# Fitting a minibinder to an arginine-rich phosphodiesterase surface

A site that mixes arginines with aromatic rings and exposed backbone poses a chemical problem: a binder must cover the nonpolar parts without stranding polar groups away from water. Here that site belonged to an RNA 2',3'-cyclic phosphodiesterase from unclassified Candidatus Eisenbacteria, and the binder was a helical protein of 91 residues. Nothing was measured; every structure and every effect on binding was computed.

Target sequence: MRLFLAVFPSPAAQGAAFAGIESLRRPGDRVSWVQRQNLHYTMRFLGEVGEDGLRRASEAARQAAAAHAPFDAALGALGAFPSPRRARVLWIGMTLGEPPLLALAESLAAALERRGFAREGRAFAAHLTLGRVREPGPDWSARLESFRVDAAAARFRVDRLCVVESRLDPAGSVYTVREEAKLAG

Starting binder sequence: MSEFEKEFEKEFKEYMEEIKKSVELDQIFRFKGDIQEDFVYRFMKALRGDDSDDDEIEITDEQREKIEKLFDKYFREYFGEEYEEFLRRRW

The two are predicted to dock like this:
Amino acid sequence: MRLFLAVFPSPAAQGAAFAGIESLRRPGDRVSWVQRQNLHYTMRFLGEVGEDGLRRASEAARQAAAAHAPFDAALGALGAFPSPRRARVLWIGMTLGEPPLLALAESLAAALERRGFAREGRAFAAHLTLGRVREPGPDWSARLESFRVDAAAARFRVDRLCVVESRLDPAGSVYTVREEAKLAG
Amino acid sequence: MSEFEKEFEKEFKEYMEEIKKSVELDQIFRFKGDIQEDFVYRFMKALRGDDSDDDEIEITDEQREKIEKLFDKYFREYFGEEYEEFLRRRW
Repeated sequence: MRLFLAVFPSPAAQGAAFAGIESLRRPGDRVSWVQRQNLHYTMRFLGEVGEDGLRRASEAARQAAAAHAPFDAALGALGAFPSPRRARVLWIGMTLGEPPLLALAESLAAALERRGFAREGRAFAAHLTLGRVREPGPDWSARLESFRVDAAAARFRVDRLCVVESRLDPAGSVYTVREEAKLAG
Repeated sequence: MSEFEKEFEKEFKEYMEEIKKSVELDQIFRFKGDIQEDFVYRFMKALRGDDSDDDEIEITDEQREKIEKLFDKYFREYFGEEYEEFLRRRW
């Protein structure tokens, strides 16, 4: 099974991020947009694992979550990777809550390493993927700069760390939450 | 090396050369998961030889697993010392 660990924004904050998708979308663009209910911040990507890997990842998630108090976060600005002119990934950042999210990610990395998942050893910075650009398109700079997330809807509580199974379906990715580890700190 | 893996290596190198023109190494590592997902889509499309605008590509779980394992292998090989040093700095 294909696993990752994630923080999901509240339904209202997912709606605010989805408004970013709606603002960016134009007829003729070749973008695979993330479904509203699937919008998330990836904490760790594990790839293909078996049932033992699921068990070990779930234990790591519970251990990491138990060491951290719940905290407030907020959606940030829109961006593109590698760049707005050569966009392959369209994303939204995090303007509130990134320091405690990074601390949670570090605890998770340590807990995973103790359970046989090697560290990836990179600078962690929060991003929520909105869509993946499938063919070369226009410069996205103006569109990315023209949208501002609704500040009232952008805030959400981070109170759990999810272990998520991803399956590819003809209609898009299907996510199944296999474990919800509550932050208790 | 199989014909499948030879094609994978060719497509992987072309893909990463284009990405490297635009970004620094730490951004590539930050977005590795998204890069992998995008590359899997593009590689499967190239294998079919299909230039259609069909956005949905059916692959089996076995095919996806094989491609993702090759991605991790070639990602480490392609960046070599830089990637291994980056991993060491984070420990």

Each step was compared with the parent sequence, meaning the best design up to that point.

## Helix 2 across the target's loops and strands

R30Y, placed in the starting binder, was predicted to be unfavorable to binding. Binder Arg30 had rested on target Ala125 and hydrogen-bonded to the backbone of Ala125 and Ala126. With tyrosine, the binder could not be placed reliably. A rigid ring probably could not reproduce arginine's reach and hydrogen bonding, and the swap was dropped.

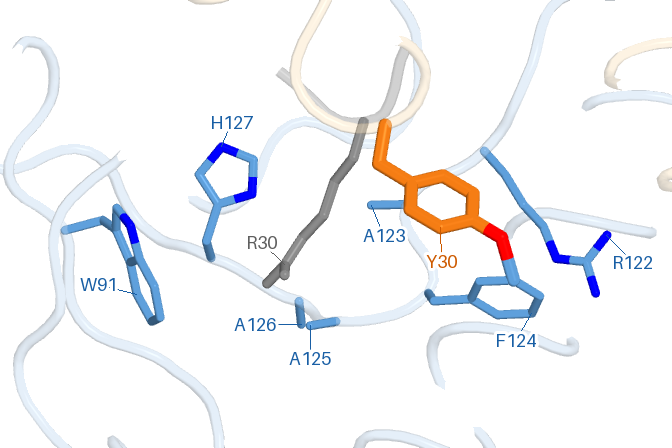
R30Y near target Ala125, Ala126 and His127, with the old side chain gray, the new one orange and target residues blue. Only one of the repeated predictions is pictured each time, with dashes for its possible hydrogen bonds; the text follows the consensus of the predictions, so the two can differ.

The F29D variant was assessed next, and it was predicted to bind more strongly than the parent sequence. Binder Phe29 had made no lasting contact, whereas Asp29 grazed target Arg122. Trading an unused hydrophobic ring for a negative charge near arginine may have helped, even without a salt bridge. Asp29 was carried forward.

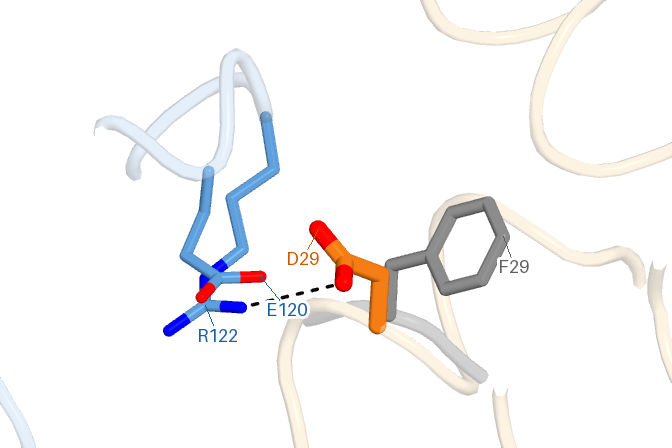
F29D beside target Glu120 and Arg122.

The computed verdict on E37Y was that it weakened binding. Binder Glu37 had formed salt bridges with target Arg2 and Arg132. Tyrosine lay against both arginines and target Leu168, and hydrogen-bonded to target Ser173. These contacts apparently did not repay the lost charge pairing, so Glu37 stayed.

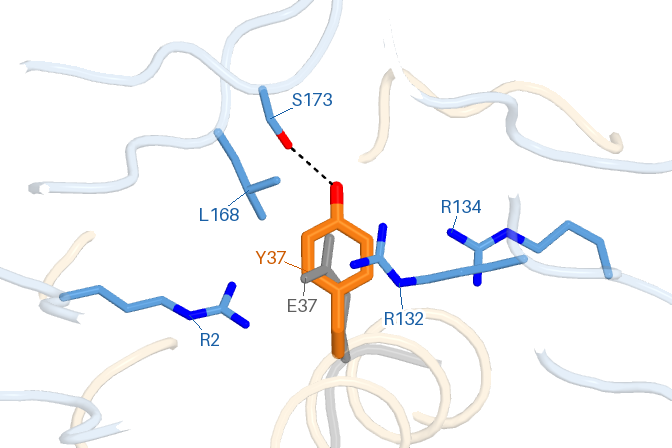
E37Y among target Arg2, Arg132, Leu168 and Ser173.

Against the target, the I28F form was modelled to perform worse than the parent sequence. Binder Ile28 had just brushed target Phe81, and the larger phenylalanine held no stable contact at all. So small a loss does not readily explain the result. Ile28 was retained.

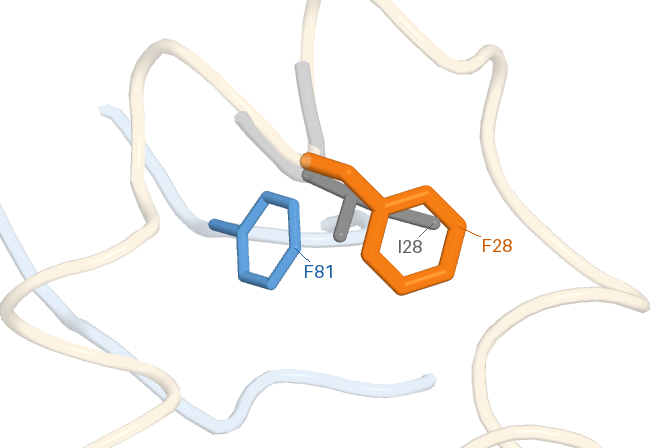
I28F near target Phe81.

## Around target Phe81 and the flanks of the site

For I19R, the prediction was strongly unfavorable. Ile19, on binder helix 1, had nestled against target Phe81, Pro82 and Arg88, and the variant had no trustworthy bound arrangement. Arginine plausibly spoiled a nonpolar contact while bringing positive charge toward an already positive surface. The swap was rejected.

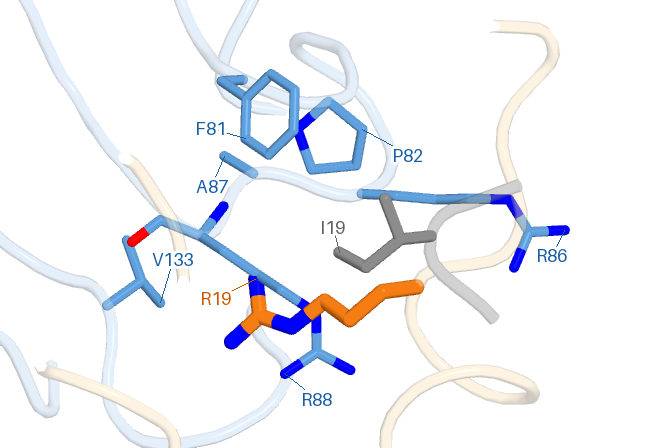
I19R, with the variant laid onto the earlier design's pose, near target Phe81, Pro82 and Arg88.

When the Y41G variant was assessed, its predicted binding was weaker than that of the parent sequence. Binder Tyr41 had leaned on target Arg134, a contact that glycine could not supply. Glycine's flexibility may also have loosened helix 2. Tyr41 remained.

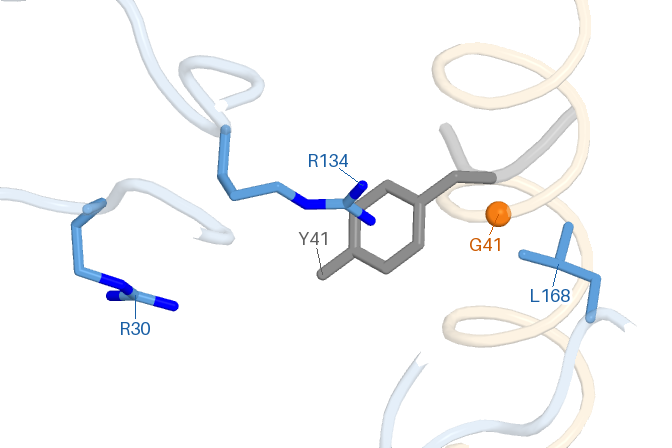
Y41G with target Arg30, Arg134 and Leu168.

L87A, placed in the parent sequence, seemed inconsequential for predicted binding. Leu87, on binder helix 4, had only skimmed target Glu120 and Gly121. Alanine lost that touch, while binder Asp29 gained a hydrogen bond to the Gly121 backbone. The leucine probably contributed little, but the swap offered no advantage and was not adopted.

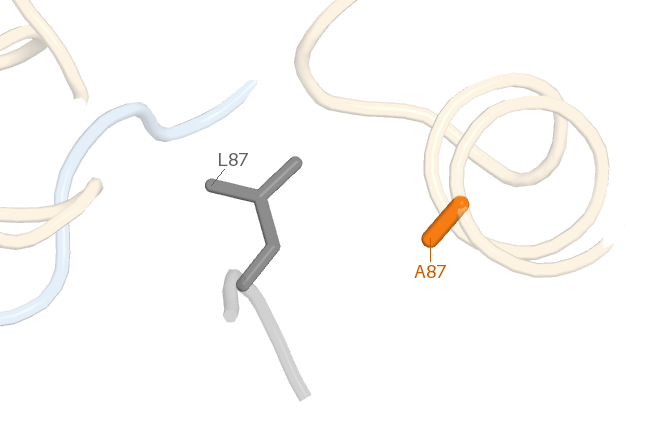
L87A, with the old binder laid onto the new pose and no target residue close enough to draw.

The next step tested Q27A, and the variant was predicted to bind far less strongly than the parent sequence. Binder Gln27 had made only glancing contact with target Phe81, yet with alanine the binder's placement became uncertain. The contacts do not explain so large an effect, although a role in shaping the start of helix 2 is conceivable. Gln27 was kept.

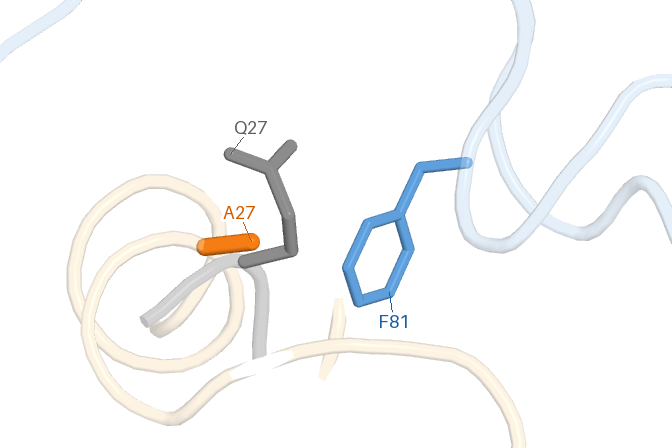
Q27A near target Phe81.

## The end of helix 1 and the binder's loops

The computed expectation for S22D was stronger binding. Binder Ser22 had rested against target Pro82. Aspartate kept that contact, added one with target Ser83 and formed a salt bridge with target Arg86. The gain likely came from pairing a charge without giving up the existing fit. Asp22 joined the parent sequence.

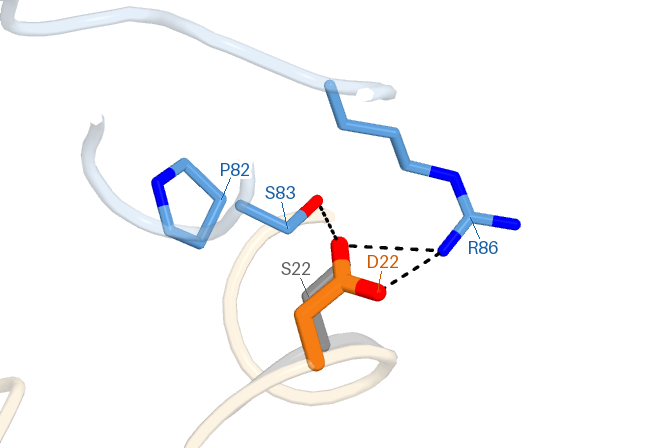
S22D beside target Pro82, Ser83 and Arg86.

Against the target, the form carrying V23A and D55T was predicted to perform better than the parent sequence. Binder Val23 had touched target Phe81 and Pro82, and alanine kept only Phe81 in this model. Binder Asp55 had no persistent partner in the parent sequence, whereas threonine settled against target Arg30, Val31, Ser32 and Arg134, with its backbone hydrogen-bonded to Arg134. Neighboring binder Glu56 gained a hydrogen bond to target Ser32.

Better seating of this loop is a tempting explanation, but neither swap was tested alone, so neither can take the credit. Both were carried forward.

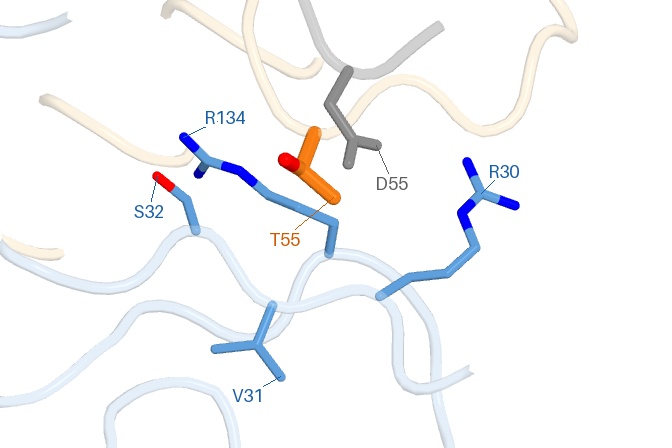
D55T among target Arg30, Val31, Ser32 and Arg134.

## Target Arg88 and the charged rim

For R42L together with K69R, the prediction was no appreciable effect. Binder Arg42 had sat near the like charge of target Arg88 while hydrogen-bonding to the backbone of target Val133 and Arg134. Leucine gave up both the repulsion and the bonds, and only brushed Arg88 and Arg134. At binder position 69, arginine lost lysine's faint contact with target Glu48. Gains and losses may have cancelled, and neither swap was kept.

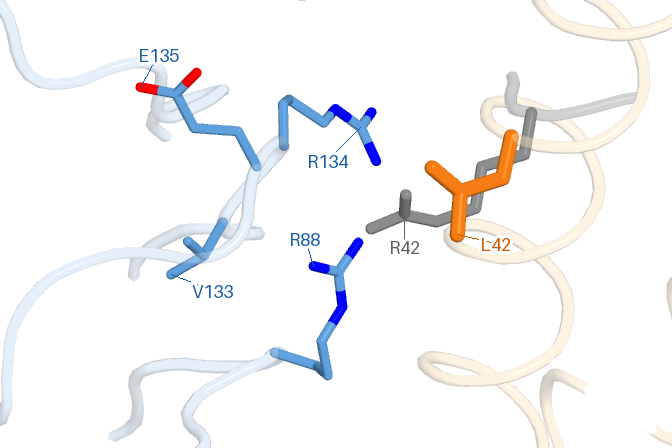
R42L near target Arg88, Val133 and Arg134.

The variant with D53K and W91R came next, and its modelled binding was on a par with that of the parent sequence. Binder residue 53 lay against target Arg30 with either charge. Binder Trp91 had contacted target Ala109, Glu120 and Arg122 and hydrogen-bonded to the Glu120 backbone, while arginine merely grazed target Arg119. Those terminal contacts seemed dispensable, unless the swaps offset each other. The parent sequence stood.

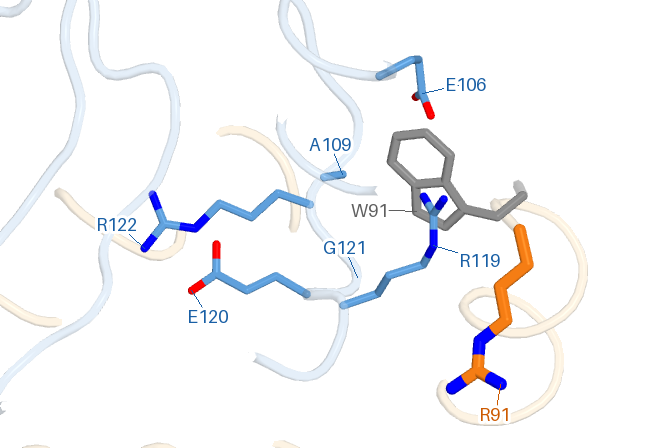
W91R with target Ala109, Arg119, Glu120 and Arg122.

E65D combined with W91R appeared to make no difference to predicted binding. Shortening binder Glu65 to aspartate left a negative charge against target Glu48, so any repulsion probably persisted. Binder Arg91 found no regular partner, again suggesting that the tryptophan's contacts mattered little. Neither swap was retained.

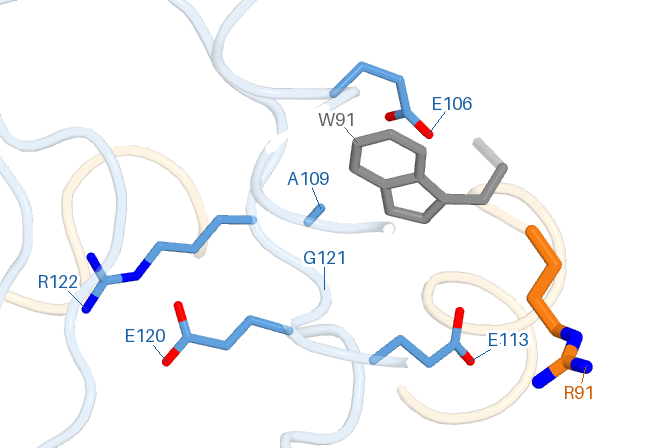
W91R with target Ala109, Glu113, Glu120 and Arg122.

The D54E variant, once assessed, was expected to bind about as strongly as the parent sequence. Binder Asp54 had lacked a stable contact, and Glu54 hydrogen-bonded through its backbone to target Arg30. Such a bond does not require a longer side chain, and the charge was unchanged, which may explain the indifference. Asp54 stayed.

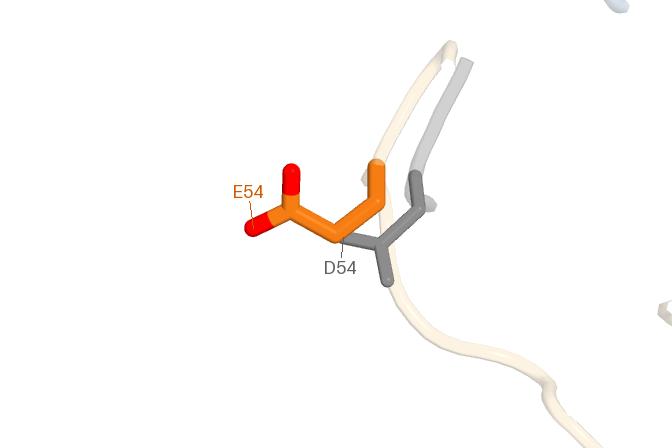
D54E, with no target residue near enough to be shown.

The model's estimate for R42V was that it strengthened binding. Valine lightly touched target Arg88, removing the like-charge pairing along with the binder arginine's hydrogen bonds to the target backbone. Elsewhere, binder Ile19 traded target Arg88 for Pro82, and binder Asp22 gained a hydrogen bond to target Ser83.

Relief of repulsion may have helped, but the earlier leucine variant shared these changes without improving. Either valine's smaller, branched shape suited the position better, or K69R had masked a benefit of leucine. Val42 entered the parent sequence.

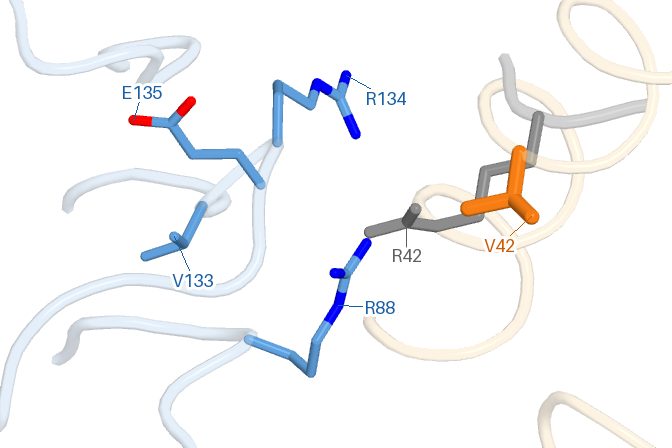
R42V near target Arg88, Val133 and Arg134.

Against the target, the Y15M form was predicted to perform on a par with the parent sequence. Binder Tyr15 had scarcely reached target Arg88, and methionine fitted against it more closely, while binder Ile19 regained Arg88 and lost target Pro82. Packing seemed to be redistributed without net benefit, and Tyr15 was kept.

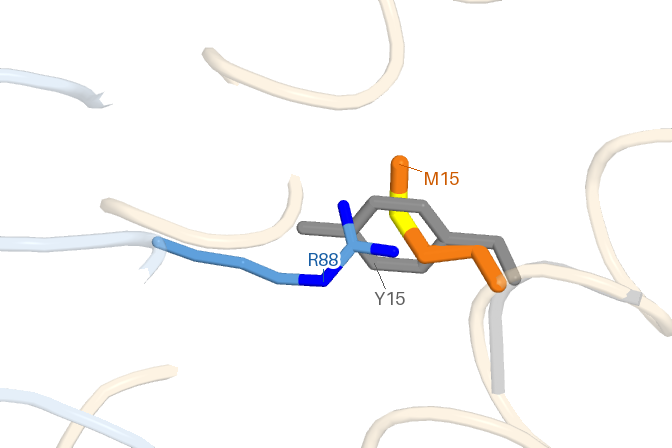
Y15M beside target Arg88.

## The interface as a whole

The highest-ranked design carried S22D, V23A, F29D, R42V and D55T, and its predicted binding was far better than that of the start. Its interface was modelled with confidence.

Final binder sequence: MSEFEKEFEKEFKEYMEEIKKDAELDQIDRFKGDIQEDFVYVFMKALRGDDSDDTEIEITDEQREKIEKLFDKYFREYFGEEYEEFLRRRW

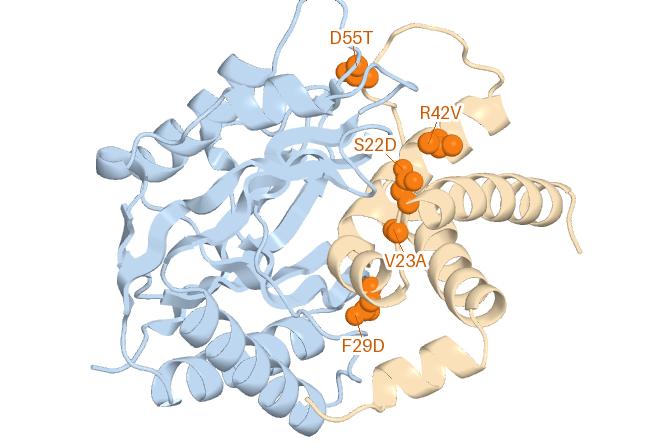
The whole final complex, with the target pale blue, the binder pale orange and side chains that differ from the start as orange spheres.

The predictions favored a nonpolar center surrounded by well-placed acids. Binder Ile19, Ala23, Phe31 and Ile35 covered target Phe81. Binder Asp22 paired with target Arg86, Glu37 paired with target Arg132, and Asp29 lay beside target Arg122. Binder Asp34 and Asp38 also formed salt bridges, although, like Phe31 and Ile35, they were never varied.

Beyond that pattern, the predictions favored a binder with Arg30 to bond with the target's backbone, Tyr41 against target Arg134, and Gln27 despite its modest contact. They also favored a small, uncharged valine at position 42, and Thr55 in company with Ala23. They argued against arginine at binder position 19, aromatic replacements at 28, 30 and 37, and stripping the side chains from 27 or 41. The swaps tried at binder positions 15, 53, 54, 65, 69, 87 and 91, some only in pairs, brought no predicted gain.